Student: A glutamate sits on a helix among leucines and an isoleucine. That is the site on our target, the UPF0235 protein DCR71_04990 from Dehalococcoidia: MPLDLQNTDESHAKIAVQITPSASKNEVIGMQNDVLRIKISAPPVKGKANKELIDYLSHLLGISKDRLDIIKGHTSKNKLISIEGLSKISVLEKILSDTTR

The starting nanobody, numbered sequentially like the target, is: QVQLQESGGGLVQAGGSLRLSCAASGTTDRIALSGWYRQAPGKEREFVATINRKDYTLYADSVKGRFTISRDNAKNTVYLQMNSLKPEDTAVYYCAVRVRISDRPGDLRTYWGQGTQVTVSS

The predicted pose of the binder on its target:
């Protein structure tokens, strides 16, 4: 597909994440060294943690799962996530706004 | 429902420092993020820094290592300490808060201050 005017950095945000699978609940821990740390309530087997991570991010961002992709680290706790149609700052602000009190 | 009052701007020589303050008043209990943006003449407003209620911070790459955002919860005030200032930091600096408007994650409304001028001379 031709990338139109959105094939710049603003067309796909790239977010480094580190997951802790098999947690009791999904939870954003915070940001350290430009890496977003997230607890995921699914085990790290047969893609379950990856699916849960994508479901969770889709919920936090209010966007379709089709706009999210794990582009690196499918079998690692350290992953790179691509998010279509949002800037990196917009993504991170939305995710960090979920941490209240 | 949120009012913002910025202060601390001014003229400073390159290499110098300034500290901006932004006091929030009104219905402040649902503020999720507080931050700073800036706009230079002829350019679009750009992100500088933000901080959430657990003191996690984000910075634009152009200011990392030189600027520090912090807040004083008791005073409903956010600060931007700007060190090692460069002429390209010259801009109107705007305080902004993002307020949760529902229980849905990411459902936010932004309130802006009126801005404070920062001018960095060479």
């Amino acid at each position: 597909m031709p990338l139109d005017l959105q094939n710049t950095d603003e067309s796909h945000a790239k977010i480094a994440v580190q997951i802790t699978p098999s947690a009791s609940k999904n939870e954003v821990i915070g940001m350290q060294n430009d890496v977003l740390r997230i607890k995921i309530s699914a085990p790290p087997v047969k893609g379950k943690a990856n699916k849960e991570l994508i479901d969770y991010l889709s919920h936090l961002l209010g966007i379709s799962k089709d706009r999210l992709d794990i582009i690196k680290g499918h079998t690692s706790k350290n992953k790179l996530i691509s998010i279509e149609g949002l800037s990196k700052i917009s993504v991170l602000e939305k995710i960090l706004s979920d941490t209240t009190r | 429902q949120v009012q913002l009052q910025e202060s601390g701007g001014g003229l400073v020589q390159a290499g110098g420092s300034l500290r901006l303050s932004c006091a929030a008043s009104g219905t402040t209990d649902r503020i999720a993020l507080s931050g700073w943006y800036r706009q230079a003449p002829g350019k679009e407003r750009e992100f500088v820094a933000t901080i959430n209620r657990k003191d996690y911070t984000l910075y634009a790459d152009s200011v990392k290592g030189r600027f520090t955002i912090s807040r004083d919860n008791a005073k409903n005030t956010v600060y931007l300490q700007m060190n090692s200032l460069k002429p390209e930091d010259t801009a109107v600096y705007y305080c902004a808060v993002r307020v949760r408007i529902s229980d849905r994650p990411g459902d936010l409304r932004t309130y802006w201050g009126q801005g404070t001028q920062v001018t960095v001379s060479s």

How do they meet?

Tutor: Every structure and outcome here is a model's prediction, plausible but unmeasured. That glutamate, target E93, takes a hydrogen bond from binder Y37 and a salt bridge from binder R98. Binder F47, L58 and L33 cover its helix neighbours I89, L92 and L96, respectively.

Student: What does R53L+R98Q do?

Tutor: Binder R53 grazes target T100 and R101, while R98 pairs with E93. Predicted affinity decreases sharply, and no reliable pose emerges. Losing the charge pair may matter, but either substitution could be responsible.

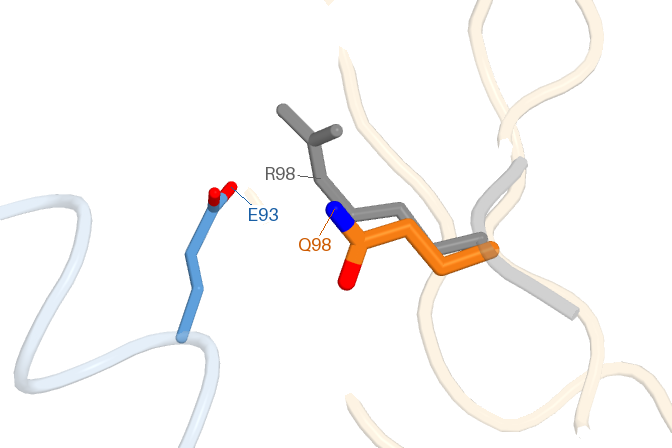
R98Q laid onto the earlier pose near E93, with the old side chain gray, the new one orange and target residues blue. Throughout, dashed lines are the polar contacts of just the one model drawn; a bond that most other predictions lack is treated as absent in the text.

Student: And N52F+Y56S+R100N?

Tutor: In CDR2, N52 hydrogen-bonds to target T99 and the L96 backbone, while Y56 covers I29 and G30 and bonds to the I29 backbone. CDR3's R100 brushes S97 and D98. The modelled interface deteriorates. In a shifted pose, F52 lies against L92, E93 and L96, S56 bonds to the M31 backbone, and N100 meets T99. These may not repay the lost hydrogen bonds.

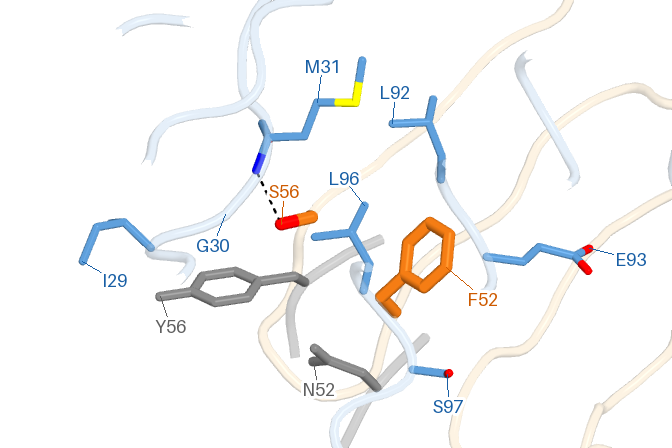
Y56S and N52F with target I29, M31, L92, E93 and L96.

Student: What about N52D+K54R+P105R?

Tutor: Binder N52 makes those hydrogen bonds, K54 skims the target's tail, and P105 in CDR3 rests on H59 and L60. The variant ranks far lower and cannot be placed confidently. Aspartate cannot donate to a backbone carbonyl, and arginine lacks proline's compact rigidity, so either might contribute.

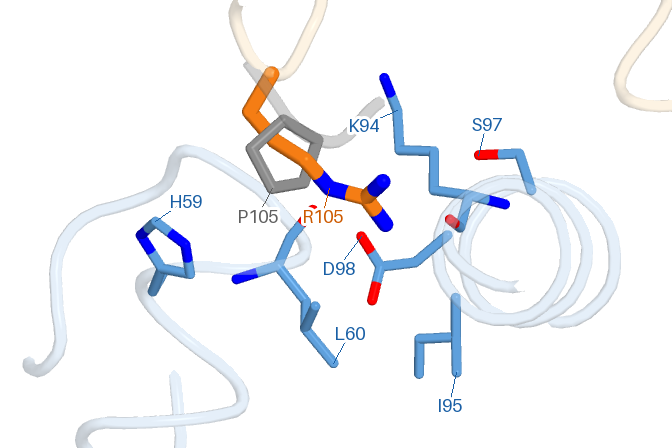
P105R laid onto the earlier pose near target H59 and L60.

Student: How does Y56I+R104N fare?

Tutor: Binder Y56 lies over target I29 and G30, while R104 has no stable partner. Predicted affinity increases, making this the running best. I56 packs against G30, M31 and L96, and N52 settles against L96. N104 stays free, so the likelier cause is isoleucine fitting between strand and helix.

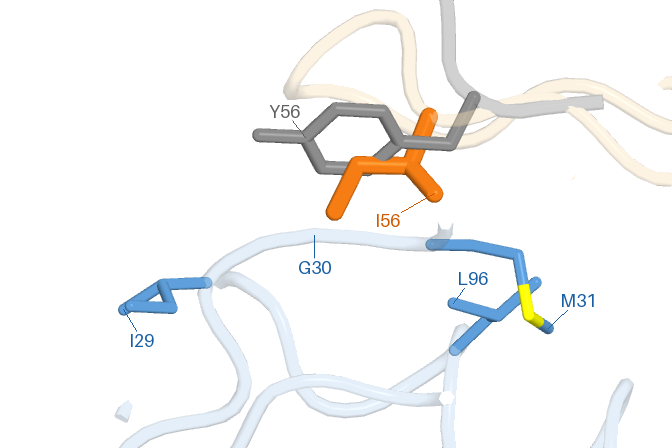
Y56I with target I29, G30, M31 and L96.

Student: On that design, what about L58M+R98K?

Tutor: Binder L58 touches target L92, and R98 pairs with E93. The ranking holds about level, so neither substitution is kept. M58 reaches M31 and L96 too, K98 retains the salt bridge, and the backbone of binder G106 bonds to K94. Extra contacts bring no evident gain.

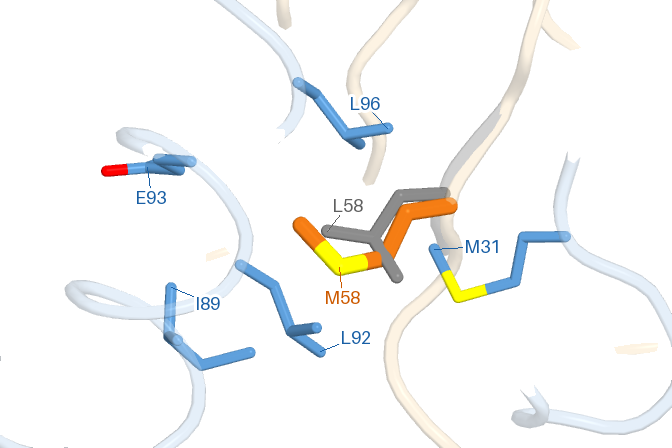
L58M with target M31, L92 and L96.

Student: And A32P+L58M?

Tutor: A32 in CDR1 rests on target S97, and L58 on L92. The modelled interaction gets weaker. P32 still meets S97, and M58 covers L92 and L96, so contacts explain little. Since methionine was just tolerated, proline's backbone constraint is the suspect.

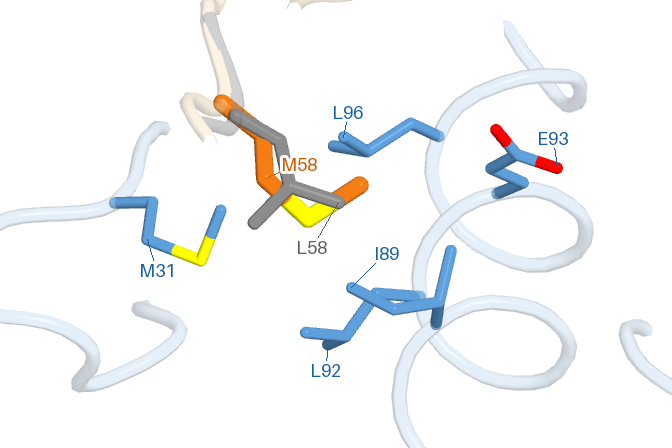
L58M beside target L92, E93 and L96.

Student: What follows from I56L+G106S+R109Y?

Tutor: Binder I56 touches target G30, M31 and L96, G106 grazes L60 and K94, and R109 has no regular partner. This ranks lower. L56 loses M31, and N52 no longer packs against L96. S106 only brushes the target, and Y109 stays free. Isoleucine's branching may fit better, though it is not tested alone.

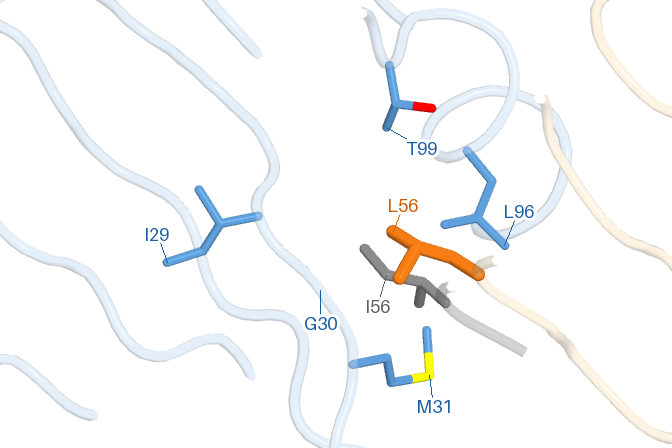
I56L with target G30, M31 and L96.

Student: How about T50V+G106Q?

Tutor: T50 in CDR2 lightly touches target E93, and G106 skims L60 and K94. The modelled interface improves, and both substitutions join the running best. Q106 bonds to the H59 backbone and packs against G62, V50 brushes E93 and L96, and I56 gains I29, although L33 loses S97. The hydrogen bond or the more hydrophobic valine could be helping.

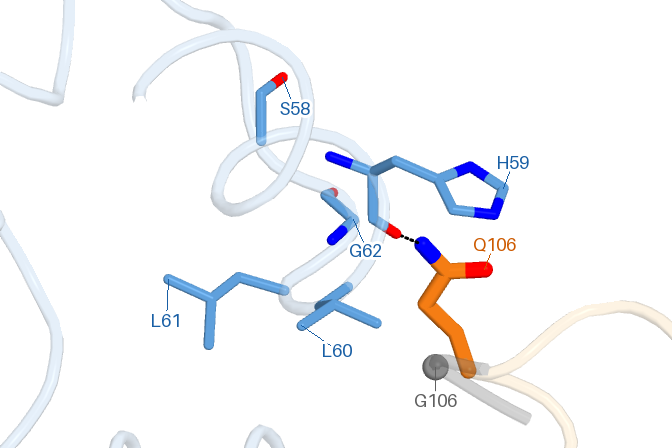
G106Q with target H59, L60, L61 and G62.

Student: What does L58M+R98K do on this background?

Tutor: Binder L58 still sits on target L92, and R98 pairs with E93. Predicted affinity is essentially unchanged, and the running best stands. M58 adds L96, while K98 touches E93 without a salt bridge, suggesting that the bridge is dispensable here.

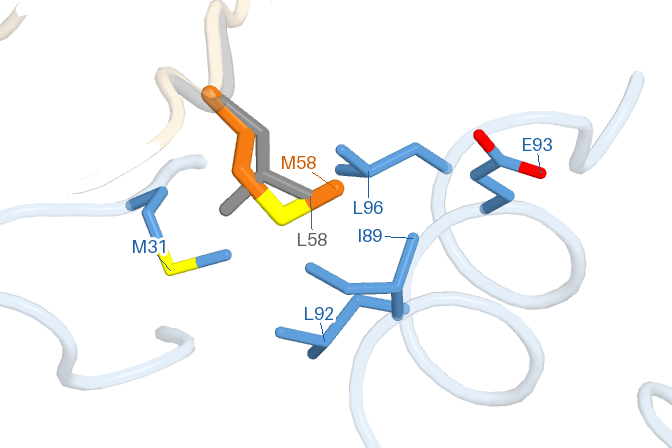
L58M near target I89, L92 and L96.

Student: And L33K+P105S?

Tutor: Binder L33 lies against target E93 and L96, and P105 against H59 and L60. The modelled interaction gets much weaker, with no trustworthy pose. Lysine might seem to suit E93, but it would put charge beside hydrophobic L96, while serine could loosen CDR3. This round cannot separate the two.

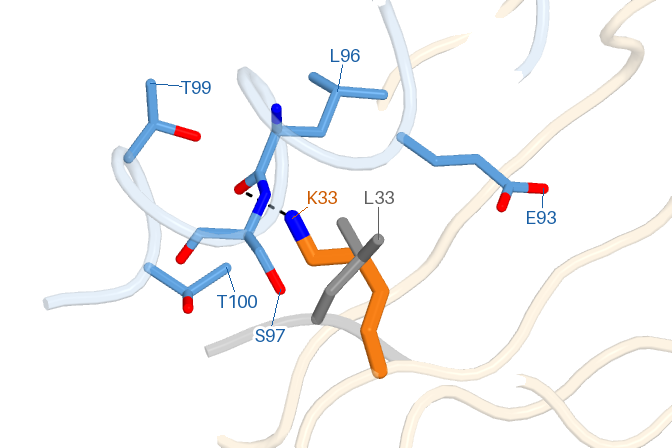
L33K with target E93, L96 and S97.

Student: What about R98K+Q106A+T110D?

Tutor: All lie in CDR3. R98 pairs with target E93, Q106 bonds to the H59 backbone, and T110 has no lasting contact. The design ranks higher and becomes the running best. K98 now packs against M1, D110 against M1 and P2, and A106 merely brushes H59 through G62. Engaging the target's N-terminus may outweigh the lost salt bridge and hydrogen bond.

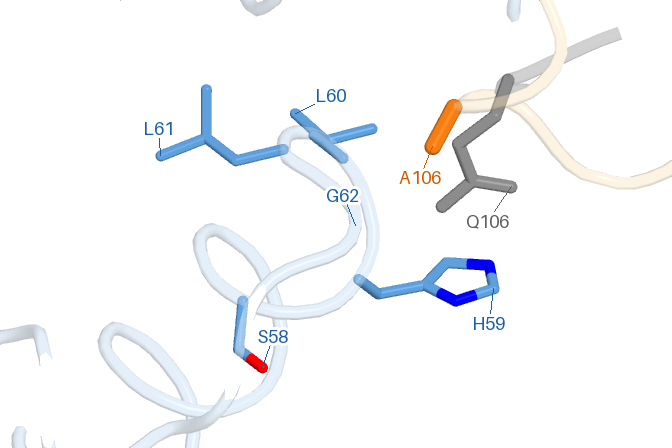
Q106A with target H59, L60, L61 and G62.

Student: How does S34T+N104F compare?

Tutor: S34 in CDR1 has no stable partner, and binder N104 grazes target H59. The modelled interface is about as good, and neither is carried forward. Neither new side chain engages the target steadily, which may explain the indifference, though binder R53 loses a contact with T99.

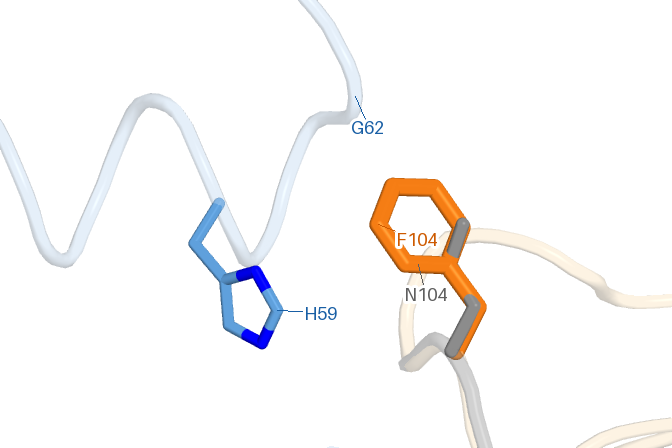
N104F with target H59 and G62.

Student: And L108F+D110E?

Tutor: Binder L108 rests on target S97, and D110 on M1 and P2. Predicted affinity decreases. F108 finds no consistent contact, and E110 keeps only P2. Both side chains grow, perhaps beyond what these spots accommodate.

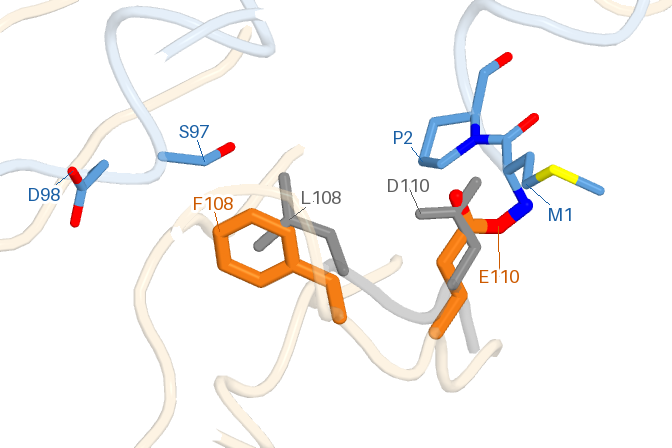
D110E and L108F with target M1, P2, S97 and D98.

Student: What does V50T+I56N+N104R do?

Tutor: Binder V50 brushes target E93 and L96, I56 covers I29, G30 and L96, and N104 grazes H59. The modelled interaction gets weaker. T50 packs against E93, R104 is free, and N56 retains only G30. Binder K54 gains T99 while R53 and R100 lose it. Reduced hydrophobic cover is a plausible cause.

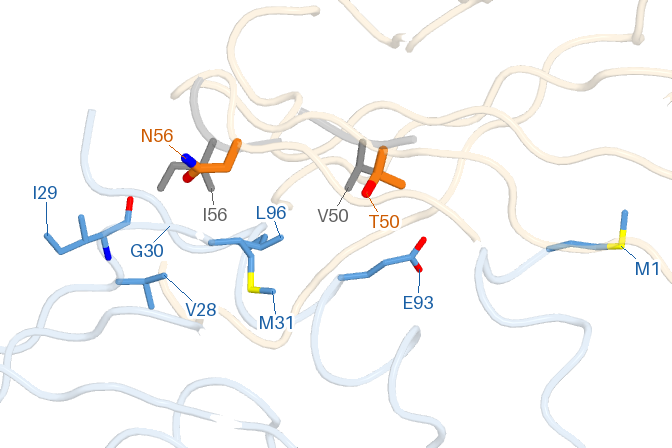
I56N and V50T with target I29, G30, E93 and L96.

Student: What about I56D+D110Y?

Tutor: Binder I56 spans target I29, G30 and L96, while D110 meets M1 and P2. The modelled interface deteriorates badly. The pose moves, D56 touches only L96, and Y110 has no steady partner. Binder K54 loses its salt bridge to E27, and R53 and R100 lose T99. A carboxylate against leucine is probably costly, though tyrosine may share the blame.

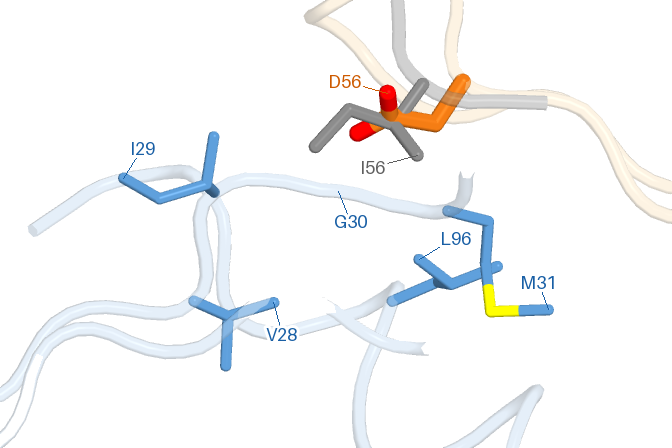
I56D with target I29, G30, M31 and L96.

Student: And L33Y+S34L+K98G?

Tutor: Binder L33 packs against target E93 and L96, S34 has no regular contact, and K98 meets M1. Predicted affinity decreases steeply, leaving no dependable pose. Larger side chains could crowd the helix, and glycine could slacken CDR3.

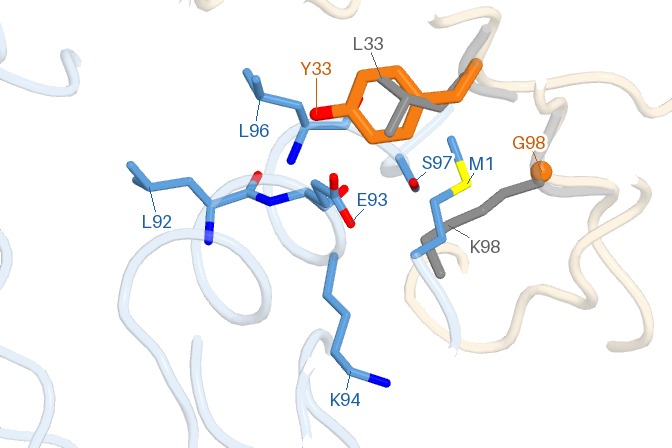
L33Y and K98G laid onto the earlier pose near target M1, E93 and L96.

Student: Which design comes out best overall?

Tutor: The one carrying T50V+Y56I+R98K+R104N+G106A+T110D. It ranks far higher than the start, with a confidently predicted interface: QVQLQESGGGLVQAGGSLRLSCAASGTTDRIALSGWYRQAPGKEREFVAVINRKDITLYADSVKGRFTISRDNAKNTVYLQMNSLKPEDTAVYYCAVKVRISDNPADLRDYWGQGTQVTVSS

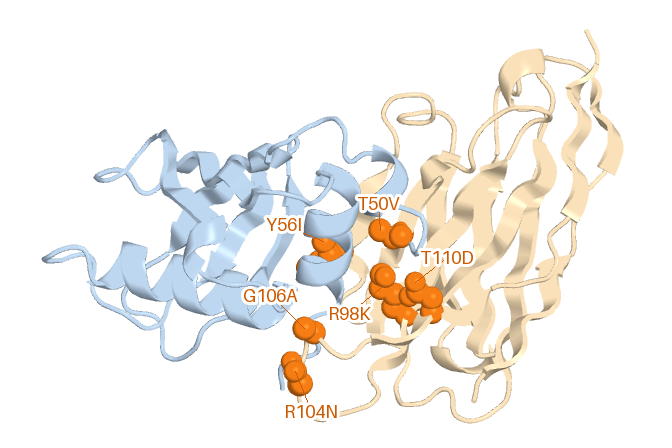
The final complex, target pale blue and binder pale orange, with side chains that differ from the start as orange spheres.

Student: So what does this target want from a binder?

Tutor: The predictions favor hydrophobic cover along the target's I89 to S97 helix, from binder L33, F47, L58 and L108, with I56 linking L96 to the I29 and G30 strand. Polar partners complete the fit: binder Y37 for target E93, N52 for the L96 backbone, R100 for T99, K54 for E27, and K64 for D34. Compact P105 sits on H59 and L60, while K98, D110 and W112 gather around the target's N-terminus.

Binder positions 58 and 104 look tolerant, and a salt bridge from 98 appears optional. The predictions discourage polar residues at 56, bulkier ones at 108 and 110, proline at 32, and replacing L33, N52 or P105. Because the substitutions come in groups, each warning remains an inference.